# Editing an antibody against an anti-sigma factor antagonist

A glycine leaves an opening on one helix of this Planctomycetota anti-sigma factor antagonist, and the starting antibody gathers aromatic rings over it.

Target: MQKRRVKMAGLKIRMKKLGDGAVLLVVSGYLDAHTFEEMEKVMERLFDANIYKIIVDMSQLSYISSAGAGVFISKVGQATENGGNIVFLRPSEPVMEVFDLLGLTQIFPIVYSEKEALAQFGLAP

Starting antibody Fv: VH: QITLKESGPTLVKPTQTLTLTCTFSGFSLDTYGVYVSWIRQPPGKALEWLASIFWSDLKVYNPSLKSRLTVTKDTSKNQVVLTMTNMDPVDTATYYCARDGFDEPFYWGQGTLVTVSS VL: DIQMTQSPSSLSTSVGDRVTITCRASQDIKKLLAWYQQKPGKAPKLLIYDATKLQSGVASRFSGSGSGTDFTFTISSLQPEDVATYFCQQYNLVSMTFGQGTKLEIK

Modelled complex:
């Protein structure tokens, strides 16, 4: 019998193809220890489809934990080994605090416009 | 109980390659969010970070030493190996491995003194 | 490269005195700073992490403050067992640098 089952805040991931082996992932909600596997599965499907140029739009992301951010650490090697990368777009200030704590700003490009994000892969707006 | 122990030669000649092994217990380097770091301390001087290796096999190196360093892991043996090329007397130091993690305490090995001398 | 400037390099004071040690980072490191105690022949012992958070099992007389570029470590009342060298450390996944240390002695 569950006395207090809080519906865990979920993670939503919407995909937009950009061509040239690139995608934009628009993420919203919570990326944490309870949801990171959803992001992991999406990235694995992209890799199975030979898509390695990934822009993660974080403008709608409400929360990220260290465990949530770890998924990108888990996947960046495969992306870069196959000529791609993972680029973060528009993280909020609270999300940036986690990125700073983990040093993610020195591993991943962080940008604040779609033009800059496309430029990371040599793609035109 | 988490423990780490550094092993390898205690005396190395200039220009030789140093190989150190960190053998650990009480955790797995396959565990999400766990990583192992190598740090050294020359006698009487500050600690200097060398390299880290993550559960994901991501490797990060001190930029000033990157061309001389290689770090690898063997998770089935609970080992991390550091290789440092072209040793010089200035590389004489106590070498430590340490277990790190996101929201977890730092655990240090006892260290091993490596002397670089003719 | 992030450089840590620690001061003073040595300090001699009396049991019961308040001890203050500072570190300055060459660029903004937010709160990604730790303080360590090291006694001769021993590995460093973590005291403070994230600039202000006391590590489990560490006496409450130790504290840290600051963010950005300027950080302070304090011992509220010095005890005889606190004779050691103290280091600050900036850290993240891609970078760790340490202060040169402060040798703390009792008069």
């Amino acid at each position: 019998m569950q006395k207090r089952r809080v519906k865990m805040a979920g993670l939503k991931i919407r995909m937009k193809k950009l061509g040239d082996g690139a995608v934009l992932l628009v993420v919203s909600g919570y990326l944490d220890a309870h949801t990171f596997e959803e992001m992991e599965k999406v990235m694995e499907r992209l890799f199975d489809a030979n898509i390695y140029k990934i822009i993660v739009d974080m403008s709608q992301l409400s929360y990220i934990s260290s465990a949530g951010a770890g998924v990108f650490i888990s996947k960046v090697g495969q992306a870069t080994e196959n000529g791609g990368n993972i680029v973060f777009l528009r993280p909020s200030e609270p999300v940036m605090e986690v990125f700073d704590l983990l040093g993610l700003t020195q591993i991943f490009p962080i940008v604040y416009s779609e033009k800059e994000a496309l430029a990371q892969f040599g793609l035109a707006p | 109980q988490i423990t780490l122990k550094e092993s390898g030669p205690t005396l190395v000649k200039p220009t030789q390659t140093l190989t150190l092994t960190c053998t650990f217990s009480g955790f797995s380097l396959d565990t999400y969010g766990v990583y192992v770091s190598w740090i050294r301390q020359p006698p009487g001087k500050a600690l200097e970070w060398l390299a880290s290796i993550f559960w994901s096999d991501l490797k990060v190196y001190n930029p000033s030493l990157k061309s001389r360093l290689t770090v690898t892991k063997d998770t089935s043996k609970n080992q991390v190996v550091l290789t440092m090329t072209n040793m010089d007397p200035v590389d004489t130091a106590t070498y430590y491995c340490a277990r790190d993690g996101f929201d977890e305490p730092f655990y240090w090995g006892q260290g091993t003194l490596v002397t670089v001398s003719s | 490269d992030i450089q840590m400037t620690q001061s003073p390099s040595s300090l001699s004071t009396s049991v019961g005195d308040r001890v203050t040690i500072t570190c300055r980072a060459s660029q903004d490191i937010k709160k990604l700073l730790a303080w360590y105690q090291q006694k001769p022949g021993k590995a460093p012992k973590l005291l403070i992490y994230d600039a202000t958070k006391l590590q489990s099992g560490v006496a409450s007389r130790f504290s840290g403050s600051g963010s950005g570029t300027d950080f302070t470590f304090t011992i509220s009342s010095l005890q005889p067992e606190d004779v050691a060298t103290y280091f600050c450390q900036q850290y993240n996944l891609v970078s760790m640098t340490f202060g040169q240390g402060t040798k703390l002695e009792i008069k």

All structures are computed rather than measured, as is every verdict on whether an edit strengthens, weakens or preserves binding.

HC and LC mark the antibody's heavy and light chain residues, numbered sequentially along each chain. Unmarked residues, such as that glycine, Gly70, belong to the target. Each design edits the reference, the best design so far.

## Design 1

Q: HC Ser56 hydrogen-bonds to the Ile73 backbone and touches Ser74, while LC Asn92 rests on Gly103. What happens with isoleucine in place of HC Ser56 and threonine in place of LC Asn92?

A: The modelled interaction gets weaker, with no reliable pose. Losing serine's hydroxyl may contribute.

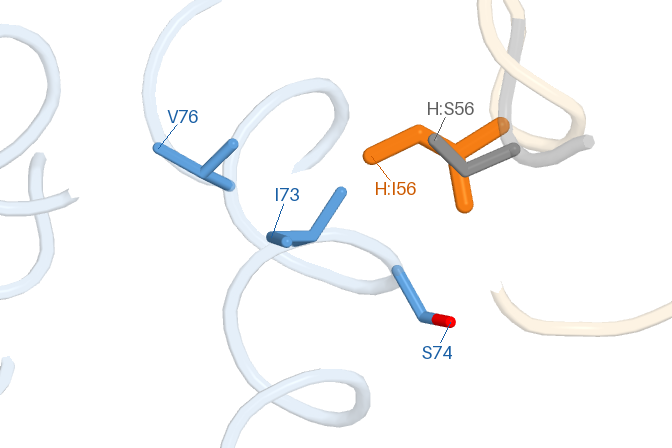
Isoleucine (orange) in place of HC Ser56 (gray), overlaid on the reference pose near target Ile73 and Ser74 (blue). In every panel, a dashed line is a polar contact in that particular model; the text counts only contacts that most of the models share.

## Design 2

Q: HC Tyr32 touches Phe36 and hydrogen-bonds to the backbone of Ala67, Gly70 and Val71. LC Val94 meets Gln106 and Ile107. How about phenylalanine in place of HC Tyr32 and aspartate in place of LC Val94?

A: The pair is computed to be unfavorable. Its pose is uncertain, but removing a hydroxyl or putting charge beside Ile107 could each be costly.

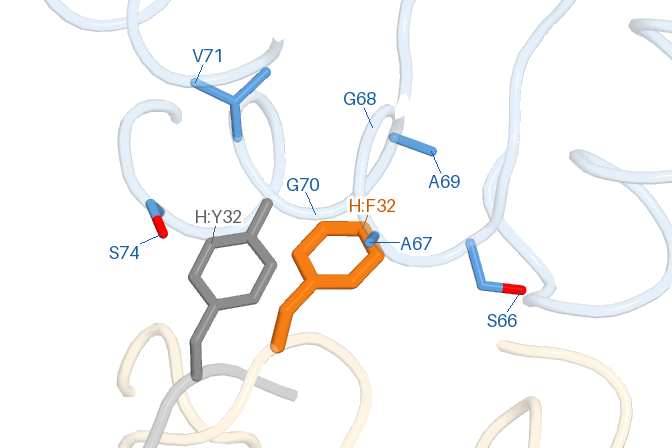
Phenylalanine in place of HC Tyr32, overlaid on the reference pose near Ala67, Gly70 and Val71.

## Design 3

Q: HC Leu58 grazes Ile73 and Ile107, and LC Ser95 brushes Gln106. What follows from phenylalanine in place of HC Leu58 and histidine in place of LC Ser95?

A: The design is predicted to bind worse. Both side chains grow, but no dependable structure shows whether either crowds the target.

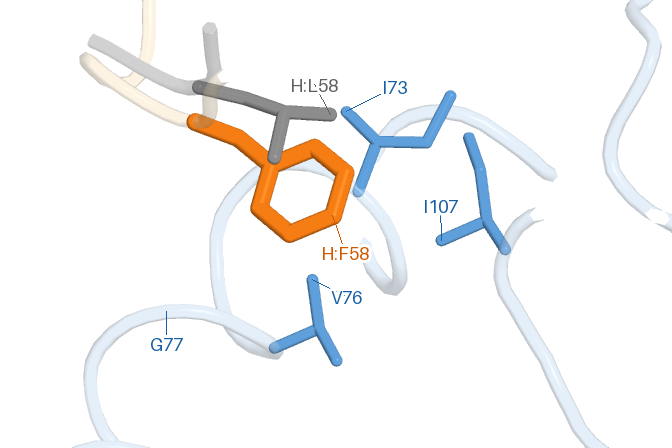
Phenylalanine in place of HC Leu58, near Ile73 and Ile107.

## Design 4

Q: LC Leu93 lies against Ile73 and Leu102, sharing a backbone hydrogen bond with the latter. What does threonine in place of LC Leu93 do?

A: Predicted binding weakens, and the pose is unresolved. A shorter, polar side chain probably covers this hydrophobic patch poorly.

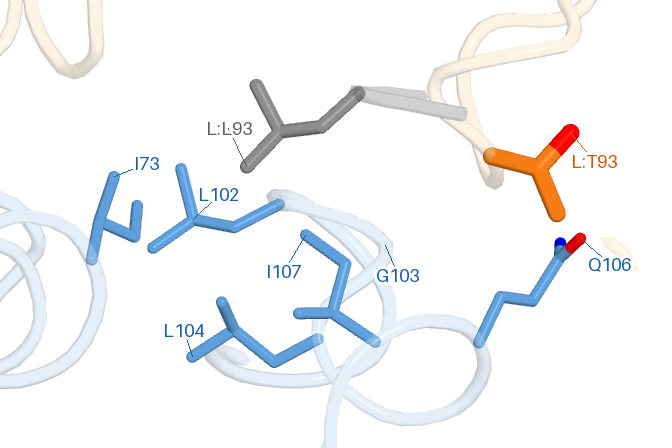
Threonine in place of LC Leu93, overlaid on the reference pose near Ile73 and Leu102.

## Design 5

Q: LC Ile29, in CDR-L1, makes no lasting target contact. What about arginine in place of LC Ile29?

A: This design is predicted to bind far better and becomes the reference. The arginine hydrogen-bonds to the Leu101 backbone, and HC Leu58 settles against Ile73 and Ile107. Arginine's reach and hydrogen-bond donors plausibly suit this helix end.

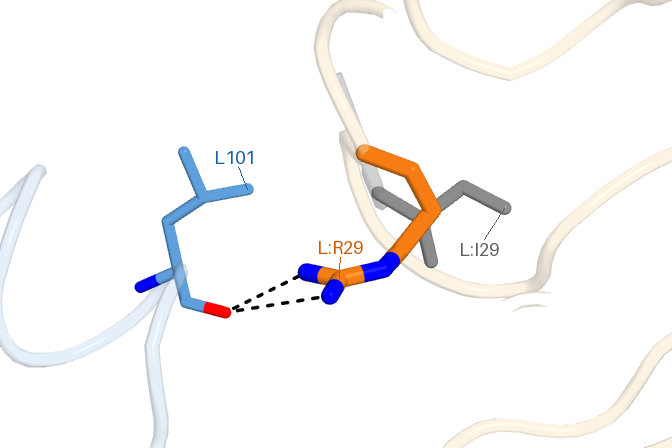
Arginine in place of LC Ile29 near Leu101, with the earlier antibody overlaid on the new pose.

## Design 6

Q: With the leucine now against Ile73 and Ile107, how does phenylalanine in place of HC Leu58 fare alone?

A: Predicted binding is about the same, so leucine stays. The ring keeps those contacts and adds Val76, without evident benefit.

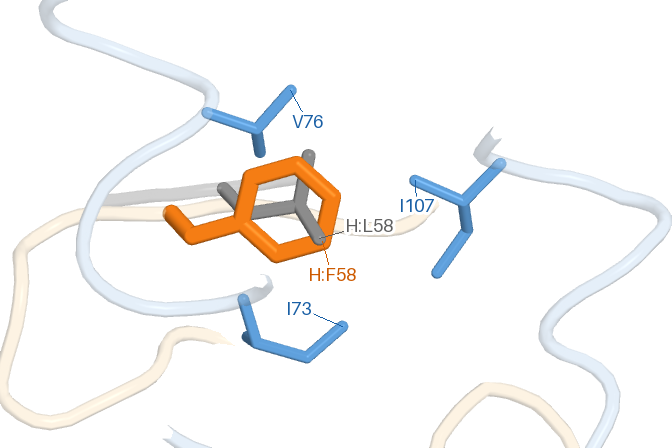
Phenylalanine in place of HC Leu58, near Ile73, Val76 and Ile107.

## Design 7

Q: HC Tyr32 bonds to the backbone at Ala67 and Val71, and HC Ser56 at Ile73. What comes of tryptophan in place of HC Tyr32 and leucine in place of HC Ser56?

A: The modelled interaction gets much weaker. No trustworthy pose emerges, though trading both hydroxyls for bulk is a likely cause.

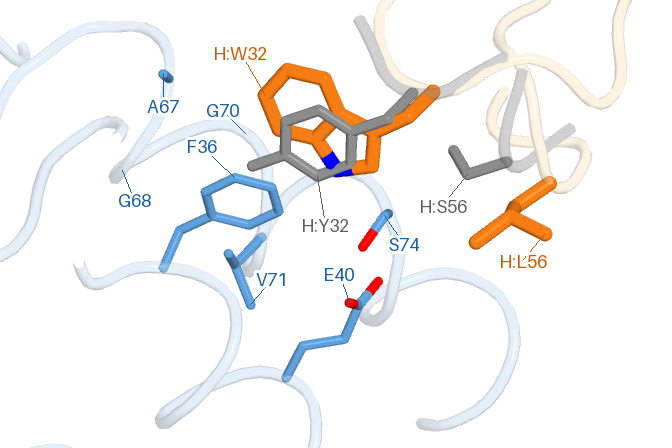
Tryptophan in place of HC Tyr32 and leucine in place of HC Ser56, near Phe36, Val71 and Ser74.

## Design 8

Q: HC Tyr32 covers Phe36, Gly70 and Val71, while LC Leu32 touches Leu101. What about leucine in place of HC Tyr32 and methionine in place of LC Leu32?

A: The pair is computed to be strongly unfavorable, with uncertain placement. Leucine may be a poor substitute for a flat ring over glycine, though methionine could also matter.

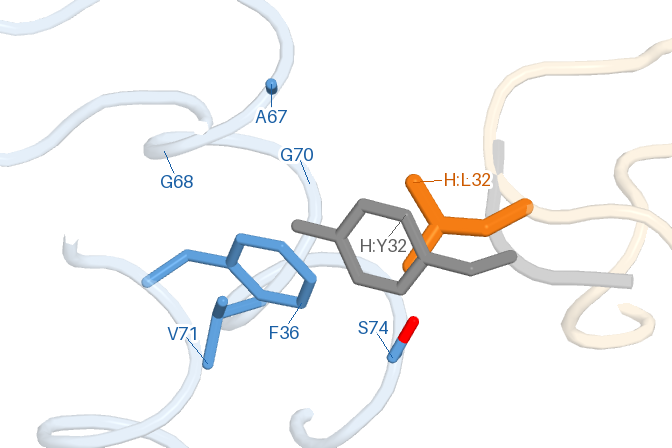
Leucine in place of HC Tyr32, near Phe36, Gly70 and Val71.

## Design 9

Q: HC Leu58 still contacts Ile73 and Ile107. How does tryptophan in place of HC Leu58 compare?

A: It is predicted to bind far worse and has no clear pose. Since phenylalanine is tolerated, the larger double ring may exceed the available room.

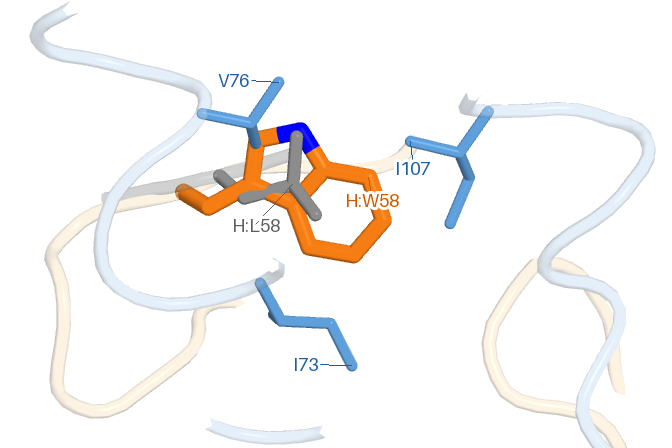
Tryptophan in place of HC Leu58, near Ile73, Val76 and Ile107.

## Design 10

Q: HC Tyr32 sits over Gly70, and HC Leu58 against Ile73 and Ile107. What happens with arginine in place of HC Tyr32 and phenylalanine in place of HC Leu58?

A: The modelled interaction gets weaker. Arginine keeps Phe36 and forms a salt bridge with Glu40, while phenylalanine adds Val76. Because phenylalanine alone is neutral, the cost probably lies in losing tyrosine's backbone bonds and helix packing.

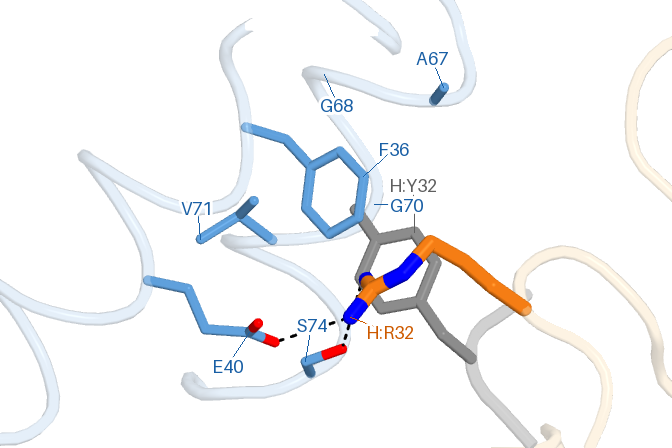
Arginine in place of HC Tyr32, near Phe36, Glu40 and Gly70.

## Design 11

Q: LC Lys30 leans on Leu101, and LC Asn92 on Leu102. What do threonine in place of LC Lys30 and tryptophan in place of LC Asn92 bring?

A: Predicted binding falls sharply. Without a settled pose, lost reach and added bulk both remain possible explanations.

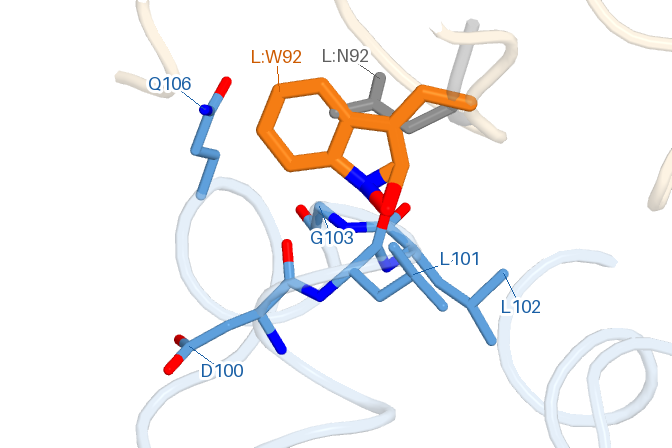
Tryptophan in place of LC Asn92, near Leu101, Leu102 and Gly103.

## Design 12

Q: In CDR-H2, HC Ser56 bonds to Ile73, and HC Leu58 touches Ile73 and Ile107. How about aspartate in place of HC Ser56 and asparagine in place of HC Leu58?

A: This is computed to be highly unfavorable, and the geometry is unclear. Aspartate presumably cannot donate serine's hydrogen bond, and asparagine may be too polar for its neighbors.

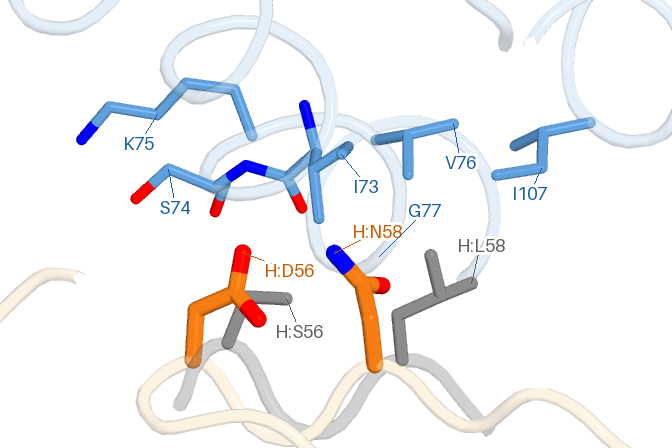
Aspartate in place of HC Ser56 and asparagine in place of HC Leu58, overlaid on the reference pose near Ile73, Ser74 and Ile107.

## Design 13

Q: HC Val60 has no stable target partner, while LC Arg29 bonds to the Leu101 backbone. What follows from isoleucine in place of each?

A: The design is predicted to bind far worse, with no convincing pose. Undoing the edit from design 5 probably explains much of this.

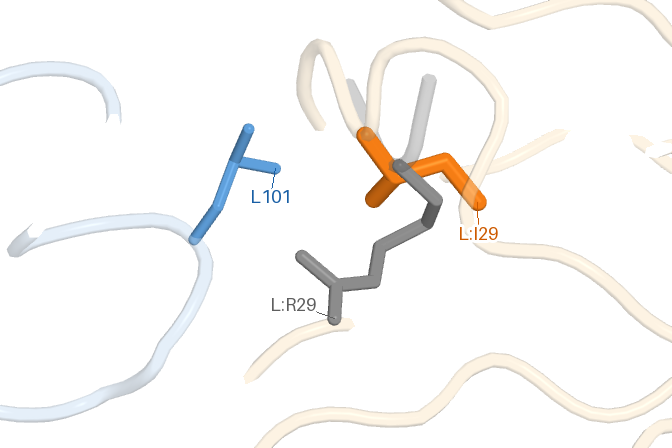
Isoleucine in place of LC Arg29, near Leu101.

## Design 14

Q: HC Phe102, in CDR-H3, covers Ser66, Ala67 and Gly70, while LC Lys31 lacks a persistent contact. What about leucine in place of HC Phe102 and isoleucine in place of LC Lys31?

A: The modelled interaction gets stronger, and both edits enter the reference. Leucine keeps only Ser66, and isoleucine skims Leu101. LC Arg29 loses its Leu101 bond, and HC Leu58 leaves Ile107. These contacts do not explain the gain.

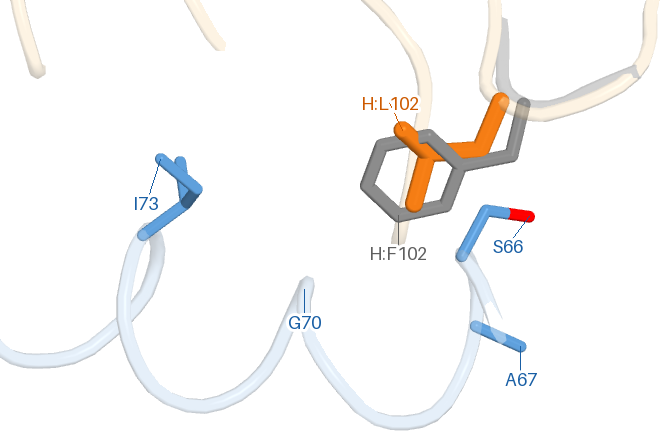
Leucine in place of HC Phe102, near Ser66, Ala67 and Gly70.

## Design 15

Q: HC Leu58 now only grazes Ile73 and Val76, and HC Asp100 has no regular target contact. What happens with phenylalanine in place of HC Leu58 and arginine in place of HC Asp100?

A: The pair is computed to be strongly favorable and is carried forward. Phenylalanine nestles against Ile73, Val76 and Ile107, and LC Asn92 gains a hydrogen bond to Gln106. Arginine finds no steady target partner. Restored packing or an indirect effect on CDR-H3 may help, but neither edit can take sole credit.

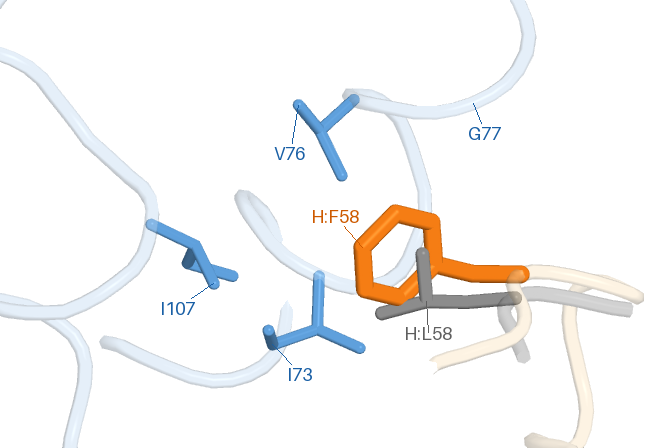
Phenylalanine in place of HC Leu58, near Ile73, Val76 and Ile107.

## Design 16

Q: HC Ser56 still bonds to the Ile73 backbone and touches Ser74. What does leucine in place of HC Ser56 do alone?

A: It is predicted to bind far worse. Leucine still touches Ser74, but the Ile73 bond disappears, as does a hydrogen bond from HC Trp55 to Ser74. This spot appears to need a small hydrogen-bond donor.

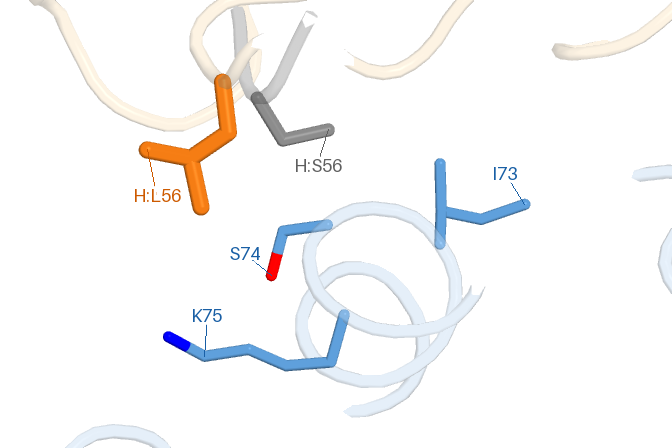
Leucine in place of HC Ser56, near Ile73, Ser74 and Lys75.

## What this target wants

Design 15 is the best overall and is predicted to bind far better than the start. It carries HC Phe58, HC Arg100, HC Leu102, LC Arg29 and LC Ile31.

Final antibody: VH: QITLKESGPTLVKPTQTLTLTCTFSGFSLDTYGVYVSWIRQPPGKALEWLASIFWSDFKVYNPSLKSRLTVTKDTSKNQVVLTMTNMDPVDTATYYCARRGLDEPFYWGQGTLVTVSS VL: DIQMTQSPSSLSTSVGDRVTITCRASQDRKILLAWYQQKPGKAPKLLIYDATKLQSGVASRFSGSGSGTDFTFTISSLQPEDVATYFCQQYNLVSMTFGQGTKLEIK

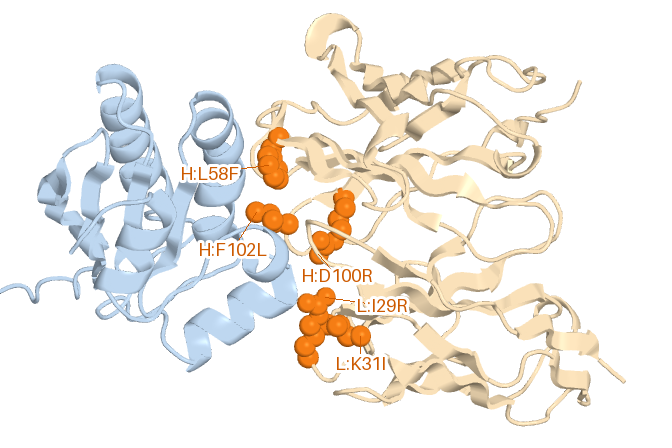
The final complex, with the target pale blue, the antibody pale orange and the changed side chains as orange spheres.

Along the Gly70 helix, the predictions favor hydroxyls that reach the backbone: aromatic HC Tyr32 and small HC Ser56, with HC Trp55 packed alongside. The patch of Ile73, Val76 and Ile107 suits leucine or phenylalanine at HC position 58.

From Leu101 to Ile107, they favor hydrophobic LC Leu93 and long, polar LC Arg29, which ends up bonding to Gln106. LC Lys30, LC Leu32, LC Asn92 and LC Val94 complete that surface. HC Arg100, HC Leu102 and LC Ile31 are supported only as members of paired edits.

The predictions argue against replacing either hydroxyl-bearing residue, even for a salt bridge, against tryptophan at HC position 58, and against putting polar side chains on the hydrophobic patches.